# Fitting an antibody to the strands and acidic loops of HesB

An exposed protein strand poses a double chemical problem: its backbone offers hydrogen bonds only to a well-aligned partner, while the side chains around it mix oily surface with charge. The target here, the Fe-S cluster assembly protein HesB from Intrasporangium sp. (possibly one domain of it), presents such a site to an antibody Fv. All structures and binding outcomes below come from computation, not measurement.

Target sequence: MLTLTEKAQAAVQGLTKDVEQPSAGLRIASEQDQLAVSVVTQPQPSDVVVDAGDARVYIAQDTAAVLDDQILDAAQTPEGVGFTLRTTV

Starting design: VH: QVQLVQSGSELKKPGASVRISCKASGYTLTDYSMNWVRQAPGQGLEWMGWINIDILLITYAQAFTGRFVFSLDTSVNTAYLQINSLEAGDTAVYYCARGLTPRSPEPDYWGQGTLVTVSS VL: QSALTQPPSASGSPGQSVTISCTGTSSDPKGFKSFSWYQQHPGSAPKLIIYETSKRPSGVPDRFSGSKSGNTASLTVSGLQAEDEADYYCSSKLNPITAVFGGGTKLTVL

Structure prediction before any mutation:
Amino acid sequence: MLTLTEKAQAAVQGLTKDVEQPSAGLRIASEQDQLAVSVVTQPQPSDVVVDAGDARVYIAQDTAAVLDDQILDAAQTPEGVGFTLRTTV
Amino acid sequence: QVQLVQSGSELKKPGASVRISCKASGYTLTDYSMNWVRQAPGQGLEWMGWINIDILLITYAQAFTGRFVFSLDTSVNTAYLQINSLEAGDTAVYYCARGLTPRSPEPDYWGQGTLVTVSS
Amino acid sequence: QSALTQPPSASGSPGQSVTISCTGTSSDPKGFKSFSWYQQHPGSAPKLIIYETSKRPSGVPDRFSGSKSGNTASLTVSGLQAEDEADYYCSSKLNPITAVFGGGTKLTVL
Repeated sequence: MLTLTEKAQAAVQGLTKDVEQPSAGLRIASEQDQLAVSVVTQPQPSDVVVDAGDARVYIAQDTAAVLDDQILDAAQTPEGVGFTLRTTV
Repeated sequence: QVQLVQSGSELKKPGASVRISCKASGYTLTDYSMNWVRQAPGQGLEWMGWINIDILLITYAQAFTGRFVFSLDTSVNTAYLQINSLEAGDTAVYYCARGLTPRSPEPDYWGQGTLVTVSS
Repeated sequence: QSALTQPPSASGSPGQSVTISCTGTSSDPKGFKSFSWYQQHPGSAPKLIIYETSKRPSGVPDRFSGSKSGNTASLTVSGLQAEDEADYYCSSKLNPITAVFGGGTKLTVL
């Protein structure tokens, strides 16, 4: 299961804060064998729900295995919020 | 005219840090992804990870999840690789390599390489 | 251990053709959809010679060709010349966030 640092949880909350729906979250999927990330108002029925504290993160079912051993971290950069993926130790 | 020009060779002792620069010219750094690739002496190419510029995501290959840090400075069109707590096994040539697209890691243009030698 | 297996060496005579294979170790039919090939002369950076399995960048001679069947890619060098003596690496994506290189093939022109 993908895990989030506290900084990543805060970053996701910041990205979704202006979406009025209480189920709004960050969705991670694969499109044409490339990772895609979007803000959505609700999960798809088959999405995996990641434990992200008060943040909401959804992973498309066909993408979940790719992220299973990954840690998502975040930092503010001059270009905006930047994310990193590292393998769990 | 696309070029990636890397910083010069480095001789370091174990435990030190090194920062390799990769200055892009002929294109805007943030229009394409960037890879880092290691080649130990007499060995093959080893993909270290990449920056997906489309979604601002850095991914490290499993072997490079600890002491290796990728970053960008868009004001000088330059990518960086920092290696912390250098070990003798870090002796290698390090390449930056531009991806074919902003969101695919497949290299097309390569820097000339930077030799890092770690010796007691 | 690389997920892409190449023979460690290959050889041919001037004017002949040589094919270098690159085989993915996973049987997953979704893996290894597209391959690239890189040529590296001693002391030089790698150079892209094939992308998207079979396409040549501008400036790469048409005697270099690529193909795939299942999880195996092939690089064919026809009309061998002395300058083709180099190391050759295949590459592909393992998944949307991870790429890999093959172990490399040393091509000798005899």

Antibody residues carry H: or L: for the heavy or light chain, and target residues have no prefix. Numbering is sequential along each chain. Each design is made from the best design so far and compared with it.

## The heavy-chain loops

Q: In CDR-H2, H:Ile55 rests against Leu35 and H:Thr59 grazes Leu85. What do H:I55Q and H:T59L do together?

A: Predicted binding is sharply reduced, and the starting design stays. The model cannot place the antibody reliably. A polar amide may suit Leu35 poorly, or leucine may crowd position 59, but the pair does not separate these possibilities.

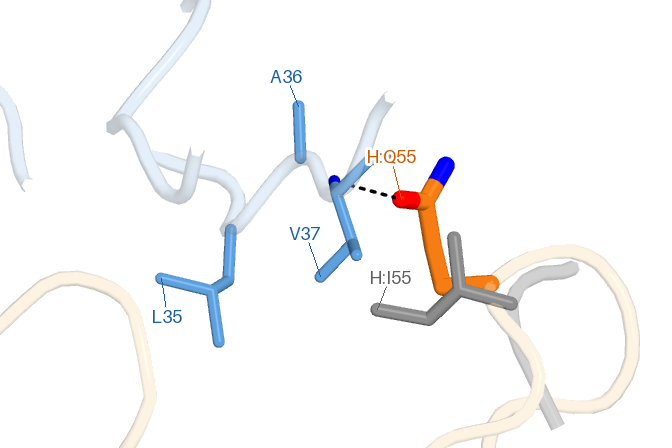
H:I55Q near Leu35, Ala36 and Val37, with the old side chain gray, the new one orange and target residues blue. In every panel, a dashed line is a polar contact in that particular model; some don't hold up in repeat predictions, and the text doesn't count them.

Q: H:Leu56 touches Glu79 and forms a backbone hydrogen bond with Phe83. H:Ile58 bonds to the backbones of Phe83 and Leu85 and lies against Thr84. What follows from H:L56I with H:I58K?

A: The pair is expected to reduce affinity greatly and is dropped. No dependable binding geometry emerges. Altered branching or a new charge could disturb this strand-like pairing, even though the bonding backbone atoms remain.

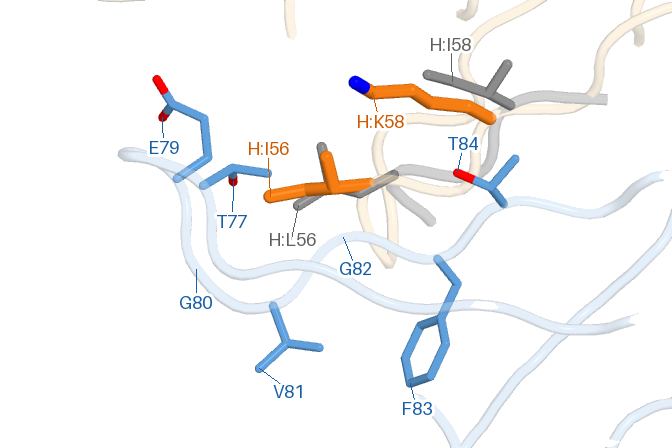
H:L56I and H:I58K beside Glu79, Gly82, Phe83 and Thr84.

Q: H:I55V and H:I58V each shorten an isoleucine by one carbon, one against Leu35 and the other against Thr84. How does this design fare?

A: It is predicted to impair binding severely and is discarded. Its placement on the target is uncertain. Valine keeps the hydrophobic character, so lost reach at one or both positions is a plausible cause.

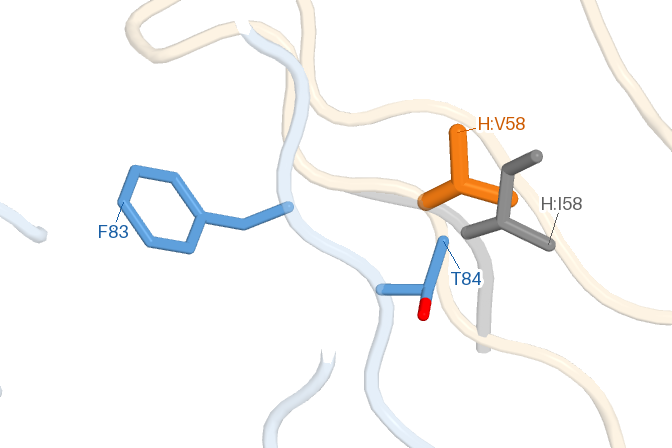
H:I58V beside Phe83 and Thr84.

Q: H:Asn52 only brushes Leu35, while H:Leu57 nestles against Phe83, Thr84 and Leu85. What is the effect of H:N52D with H:L57F?

A: Predicted binding is reduced, so neither is kept. H:Asp52 has no steady target contact. H:Phe57 keeps Phe83 and Leu85 and reaches Leu35, Val37 and Leu72, but leaves Thr84, and H:Tyr60 loses its side-chain contact with Arg86. The ring may gain hydrophobic neighbours at the cost of the surrounding fit.

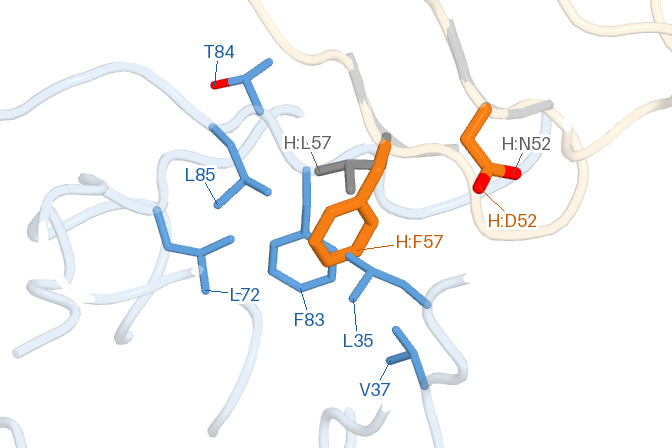
H:L57F and H:N52D with Leu35, Val37, Leu72, Phe83, Thr84 and Leu85.

Q: H:Thr59 skims Leu85, and H:Arg103 in CDR-H3 lies against Gln34 and hydrogen-bonds to it. What about H:T59A with H:R103L?

A: A large loss of affinity is expected, and the pair is set aside. No reliable complex is modelled. Leucine cannot make arginine's side-chain hydrogen bond, although trimming position 59 could also be responsible.

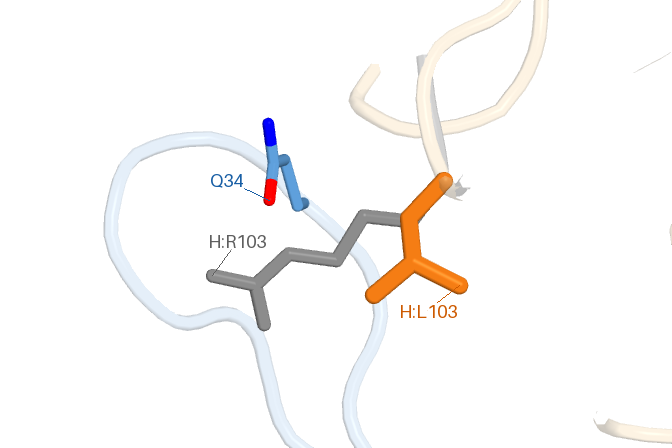
H:R103L near Gln34, with the variant laid onto the earlier design's pose.

Q: What happens when H:L57F alone replaces the leucine that contacts Phe83, Thr84 and Leu85?

A: Predicted binding is greatly reduced, and leucine stays. The model settles on no trustworthy arrangement. Both designs with phenylalanine here fall short, suggesting that a rigid ring fits less well than leucine. Why the one with H:N52D suffers less is unexplained.

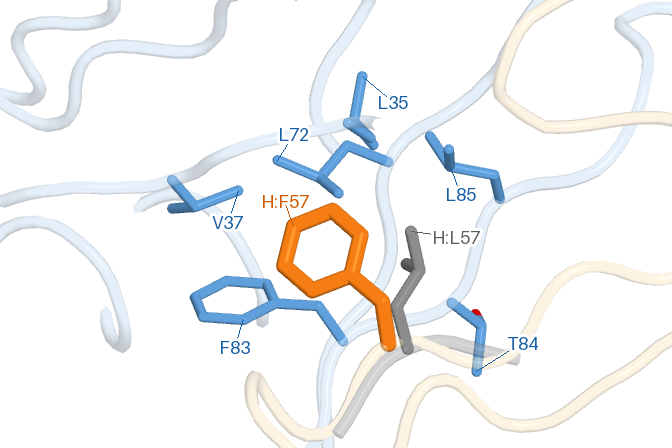
H:L57F among Leu35, Val37, Leu72, Phe83, Thr84 and Leu85.

## Around Asp33, Gln34 and Thr84

Q: L:Lys93 in CDR-L3 forms a salt bridge with Asp33 and a hydrogen bond to its backbone. What does L:K93R change?

A: Predicted binding is essentially unchanged, and lysine is retained. L:Arg93 keeps the backbone bond, while the salt bridge passes to L:Lys33. Asp33 still has a positive partner, which may explain the even result.

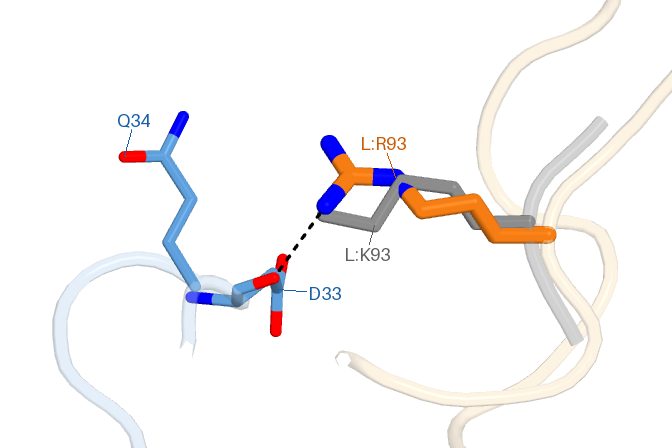
L:K93R beside Asp33 and Gln34.

Q: H:Ile58 pairs with the backbones of Phe83 and Leu85, its side chain against Thr84. How does H:I58H perform alone?

A: It is predicted to impair binding heavily and is not kept. The antibody's position becomes uncertain. This isolates position 58 as sensitive, perhaps because a flat, polar ring sits badly beside the paired strands.

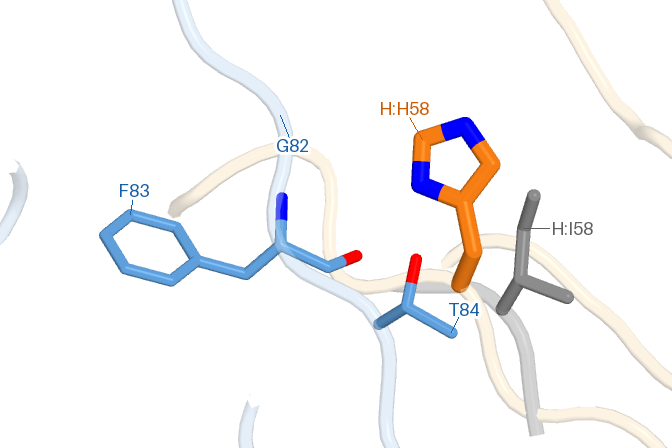
H:I58H near Gly82, Phe83 and Thr84.

Q: L:Pro96 in CDR-L3 contacts Asp33, Gln34, Leu35 and Val66. What is the result of L:P96V?

A: The substitution is expected to enhance affinity, and this becomes the best design so far. L:Val96 keeps Asp33, Gln34 and Leu35 but leaves Val66, and L:Lys33 takes over the Asp33 salt bridge from L:Lys93. That handover brings no gain with L:K93R, so a likelier reason is that removing proline's ring lets the loop settle while staying hydrophobic.

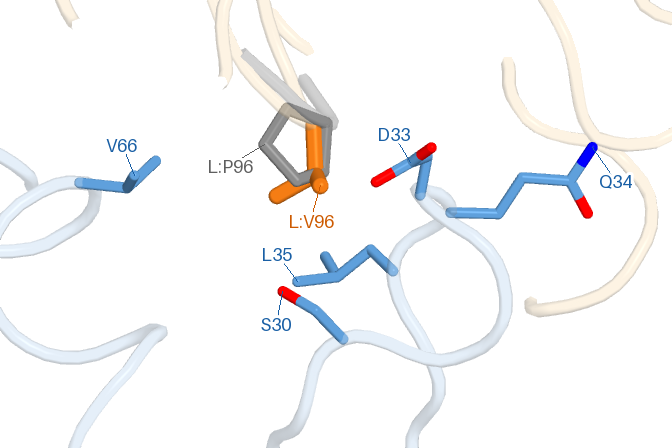
L:P96V with Ser30, Asp33, Gln34, Leu35 and Val66.

Q: H:I58M replaces the strand-pairing isoleucine beside Thr84, and L:K30R replaces a CDR-L1 lysine with no steady target contact. What do they do together?

A: Predicted binding is improved, and both are carried forward. L:Arg30 lies against Ser30 and Asp33 and forms salt bridges with Asp33 and Asp62. H:Met58 preserves the backbone bonds but gives up Thr84, which H:Tyr60 now touches. H:Leu56 gains Gly82, H:Ile55 loses Leu35, and H:Asp73 comes near the like-charged Glu79.

Arginine's broad charged group plausibly helps by spanning the aspartates, and methionine may fit as a long, uncharged, pliable chain. Neither is tested alone, so neither can take the credit.

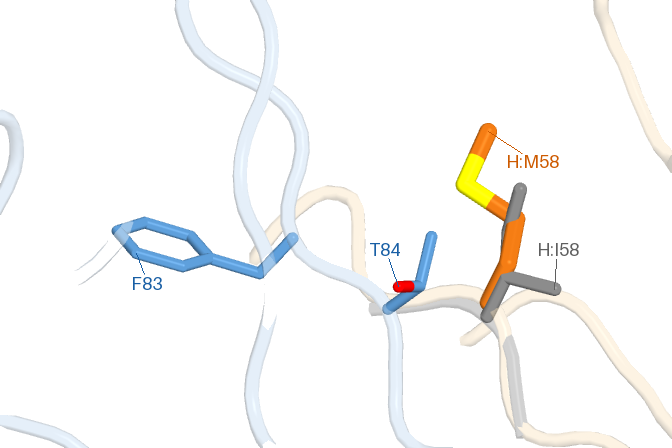
H:I58M beside Phe83 and Thr84.

Q: H:Thr101 in CDR-H3 makes only glancing contact with Gln34. Does H:T101S matter?

A: Predicted binding stays about the same, and threonine remains. Serine touches Gln34 just as lightly, and L:Arg30 adds a hydrogen bond to the backbone of Asp62. The missing methyl group probably contributes little.

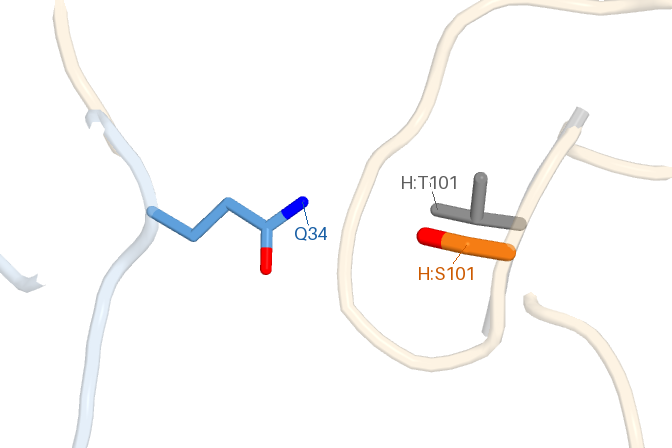
H:T101S near Gln34.

## CDR-L3 and the heavy-chain periphery

Q: L:Asn95 sits against Val66 in a target helix. What comes of L:N95Y?

A: It is expected to reduce affinity substantially and is dropped. L:Tyr95 still touches Val66, but the heavy chain's contacts shift. H:Trp50 meets Leu35, H:Asn52 bonds to that residue's backbone, and H:Met58 meets Thr84. Meanwhile H:Leu56 loses Glu79, H:Leu57 loses Leu85, and H:Tyr60 loses its side-chain contact with Arg86. The large ring may push the antibody out of its better seating.

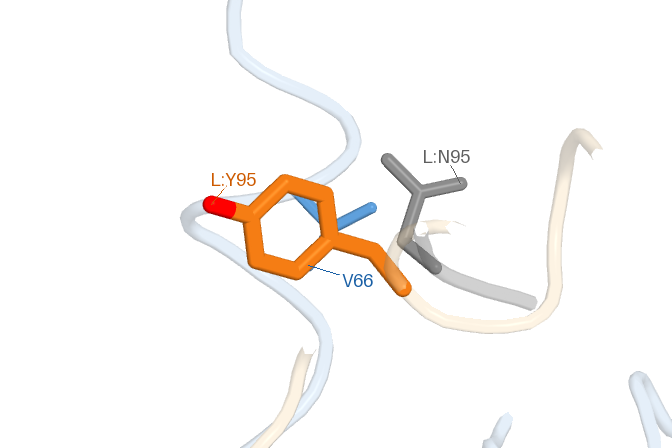
L:N95Y beside Val66.

Q: Neither H:Tyr32 in CDR-H1 nor H:Asp54 in CDR-H2 contacts the target steadily. What is the effect of H:Y32H with H:D54A?

A: The pair is predicted to improve binding and joins the best design so far. Neither new residue makes steady contact, and H:Leu56 loses Gly82, so the contacts do not explain the gain. Removing a negative charge could help against an acidic target, or loop shape could change, but the substitutions are not separated.

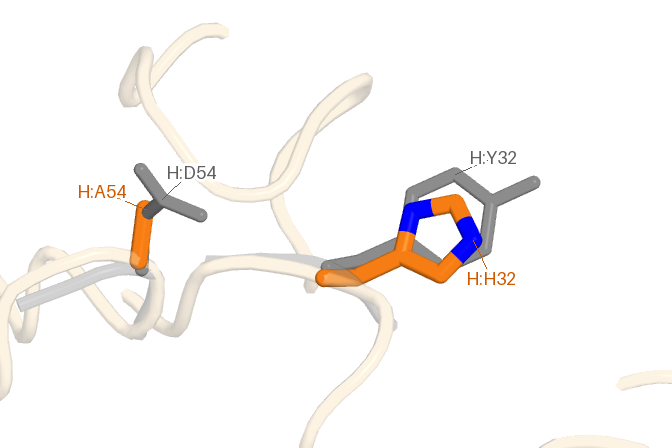
H:Y32H and H:D54A, with no target residue close enough to be drawn.

Q: L:Ile97 now lies among Leu35, Val66, Leu67, Gln70 and Leu85. How does L:I97E fare?

A: Predicted binding falls steeply, and isoleucine stays. L:Glu97 retains only Leu35, and the backbone hydrogen bonds from H:Thr65 and H:Phe68 to Arg86 disappear. L:Val96 gains Val66, and L:Arg30 trades its close fit against Ser30 for a hydrogen bond. A carboxylate is costly to strip of water, which probably makes it unsuitable for this mostly hydrophobic patch.

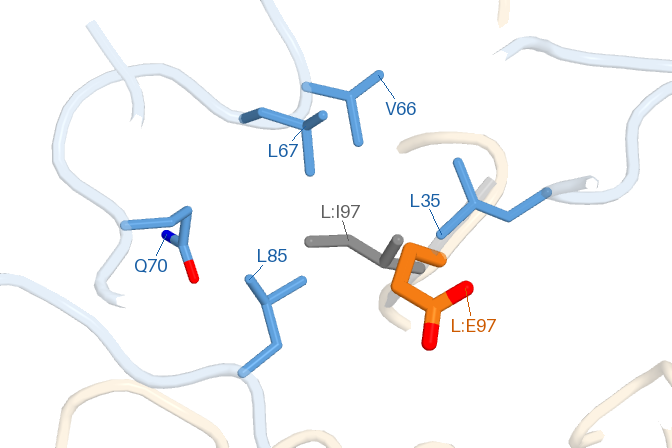
L:I97E with Leu35, Val66, Leu67, Gln70 and Leu85.

Q: What does L:N95H do in place of the asparagine against Val66?

A: This substitution is expected to reduce affinity and is not adopted. L:His95 keeps Val66, but L:Ile97 loses Leu67. The smaller ring costs less than tyrosine does on an earlier background, consistent with limited room here.

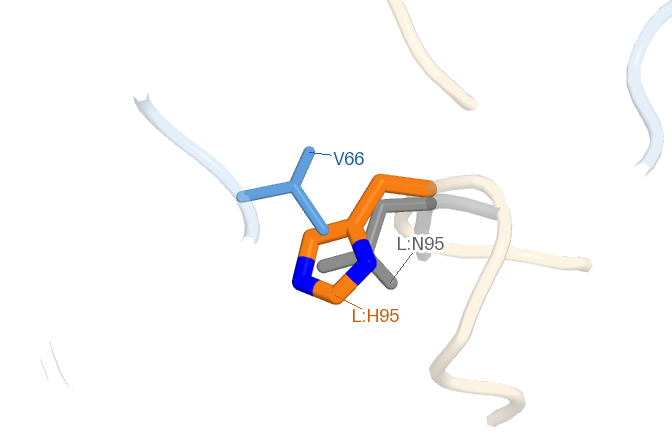
L:N95H beside Val66.

Q: L:Val96 contacts Asp33, Gln34 and Leu35. What happens when L:V96P restores the starting residue?

A: Predicted binding is strongly reduced, so valine stays. Proline regains Val66 but lacks Leu35, and H:Leu56 regains Gly82. Both L:Arg30 and L:Lys33 lose their salt bridges with Asp33, and L:Arg30 also leaves Ser30. Position 96 appears to influence how the neighbouring charges meet the target.

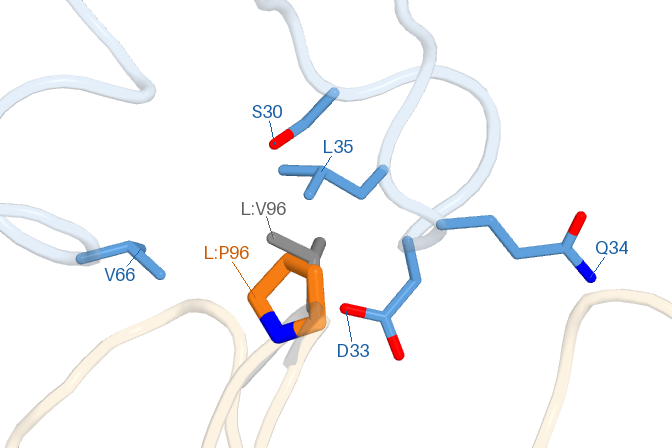
L:V96P with Ser30, Asp33, Gln34, Leu35 and Val66.

## The whole interface

The best design overall carries H:Y32H, H:D54A, H:I58M, L:K30R and L:P96V. Its predicted binding is far better than that of the starting design, and its interface is modelled with confidence.

Final design: VH: QVQLVQSGSELKKPGASVRISCKASGYTLTDHSMNWVRQAPGQGLEWMGWINIAILLMTYAQAFTGRFVFSLDTSVNTAYLQINSLEAGDTAVYYCARGLTPRSPEPDYWGQGTLVTVSS VL: QSALTQPPSASGSPGQSVTISCTGTSSDPRGFKSFSWYQQHPGSAPKLIIYETSKRPSGVPDRFSGSKSGNTASLTVSGLQAEDEADYYCSSKLNVITAVFGGGTKLTVL

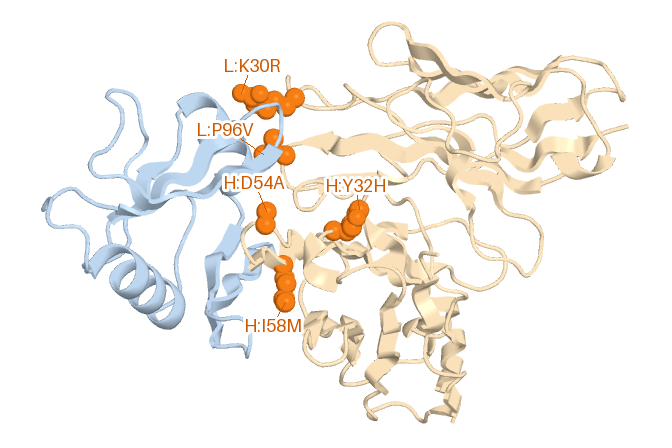
The final complex, with the target pale blue, the antibody pale orange and side chains that differ from the start as orange spheres.

The predictions favor backbone pairing of H:Leu56, H:Met58 and H:Tyr60 with Phe83 and Leu85, supported by framework hydrogen bonds to Glu79, Arg86 and Thr87. Along this stretch they prefer aliphatic side chains: leucine at H:57 and methionine or isoleucine at H:58. H:Ile55, now against Val37, and H:Arg103, against Gln34, are sensible to retain, though each is changed only in pairs.

On the light chain, they favor isoleucine at L:97 for the patch around Leu35, Val66, Leu67 and Leu85, valine at L:96, and compact asparagine at L:95. The best model meets Asp33 and Asp62 with positive charge, from L:Arg30 and, for Asp33, L:Lys33. Conservative changes at L:93 and H:101 make little predicted difference.

The predictions disfavor phenylalanine at H:57, histidine at H:58, either tested ring at L:95, proline at L:96 and glutamate at L:97. Extra local contact does not appear to pay when it unsettles the fit along the strand or around Asp33.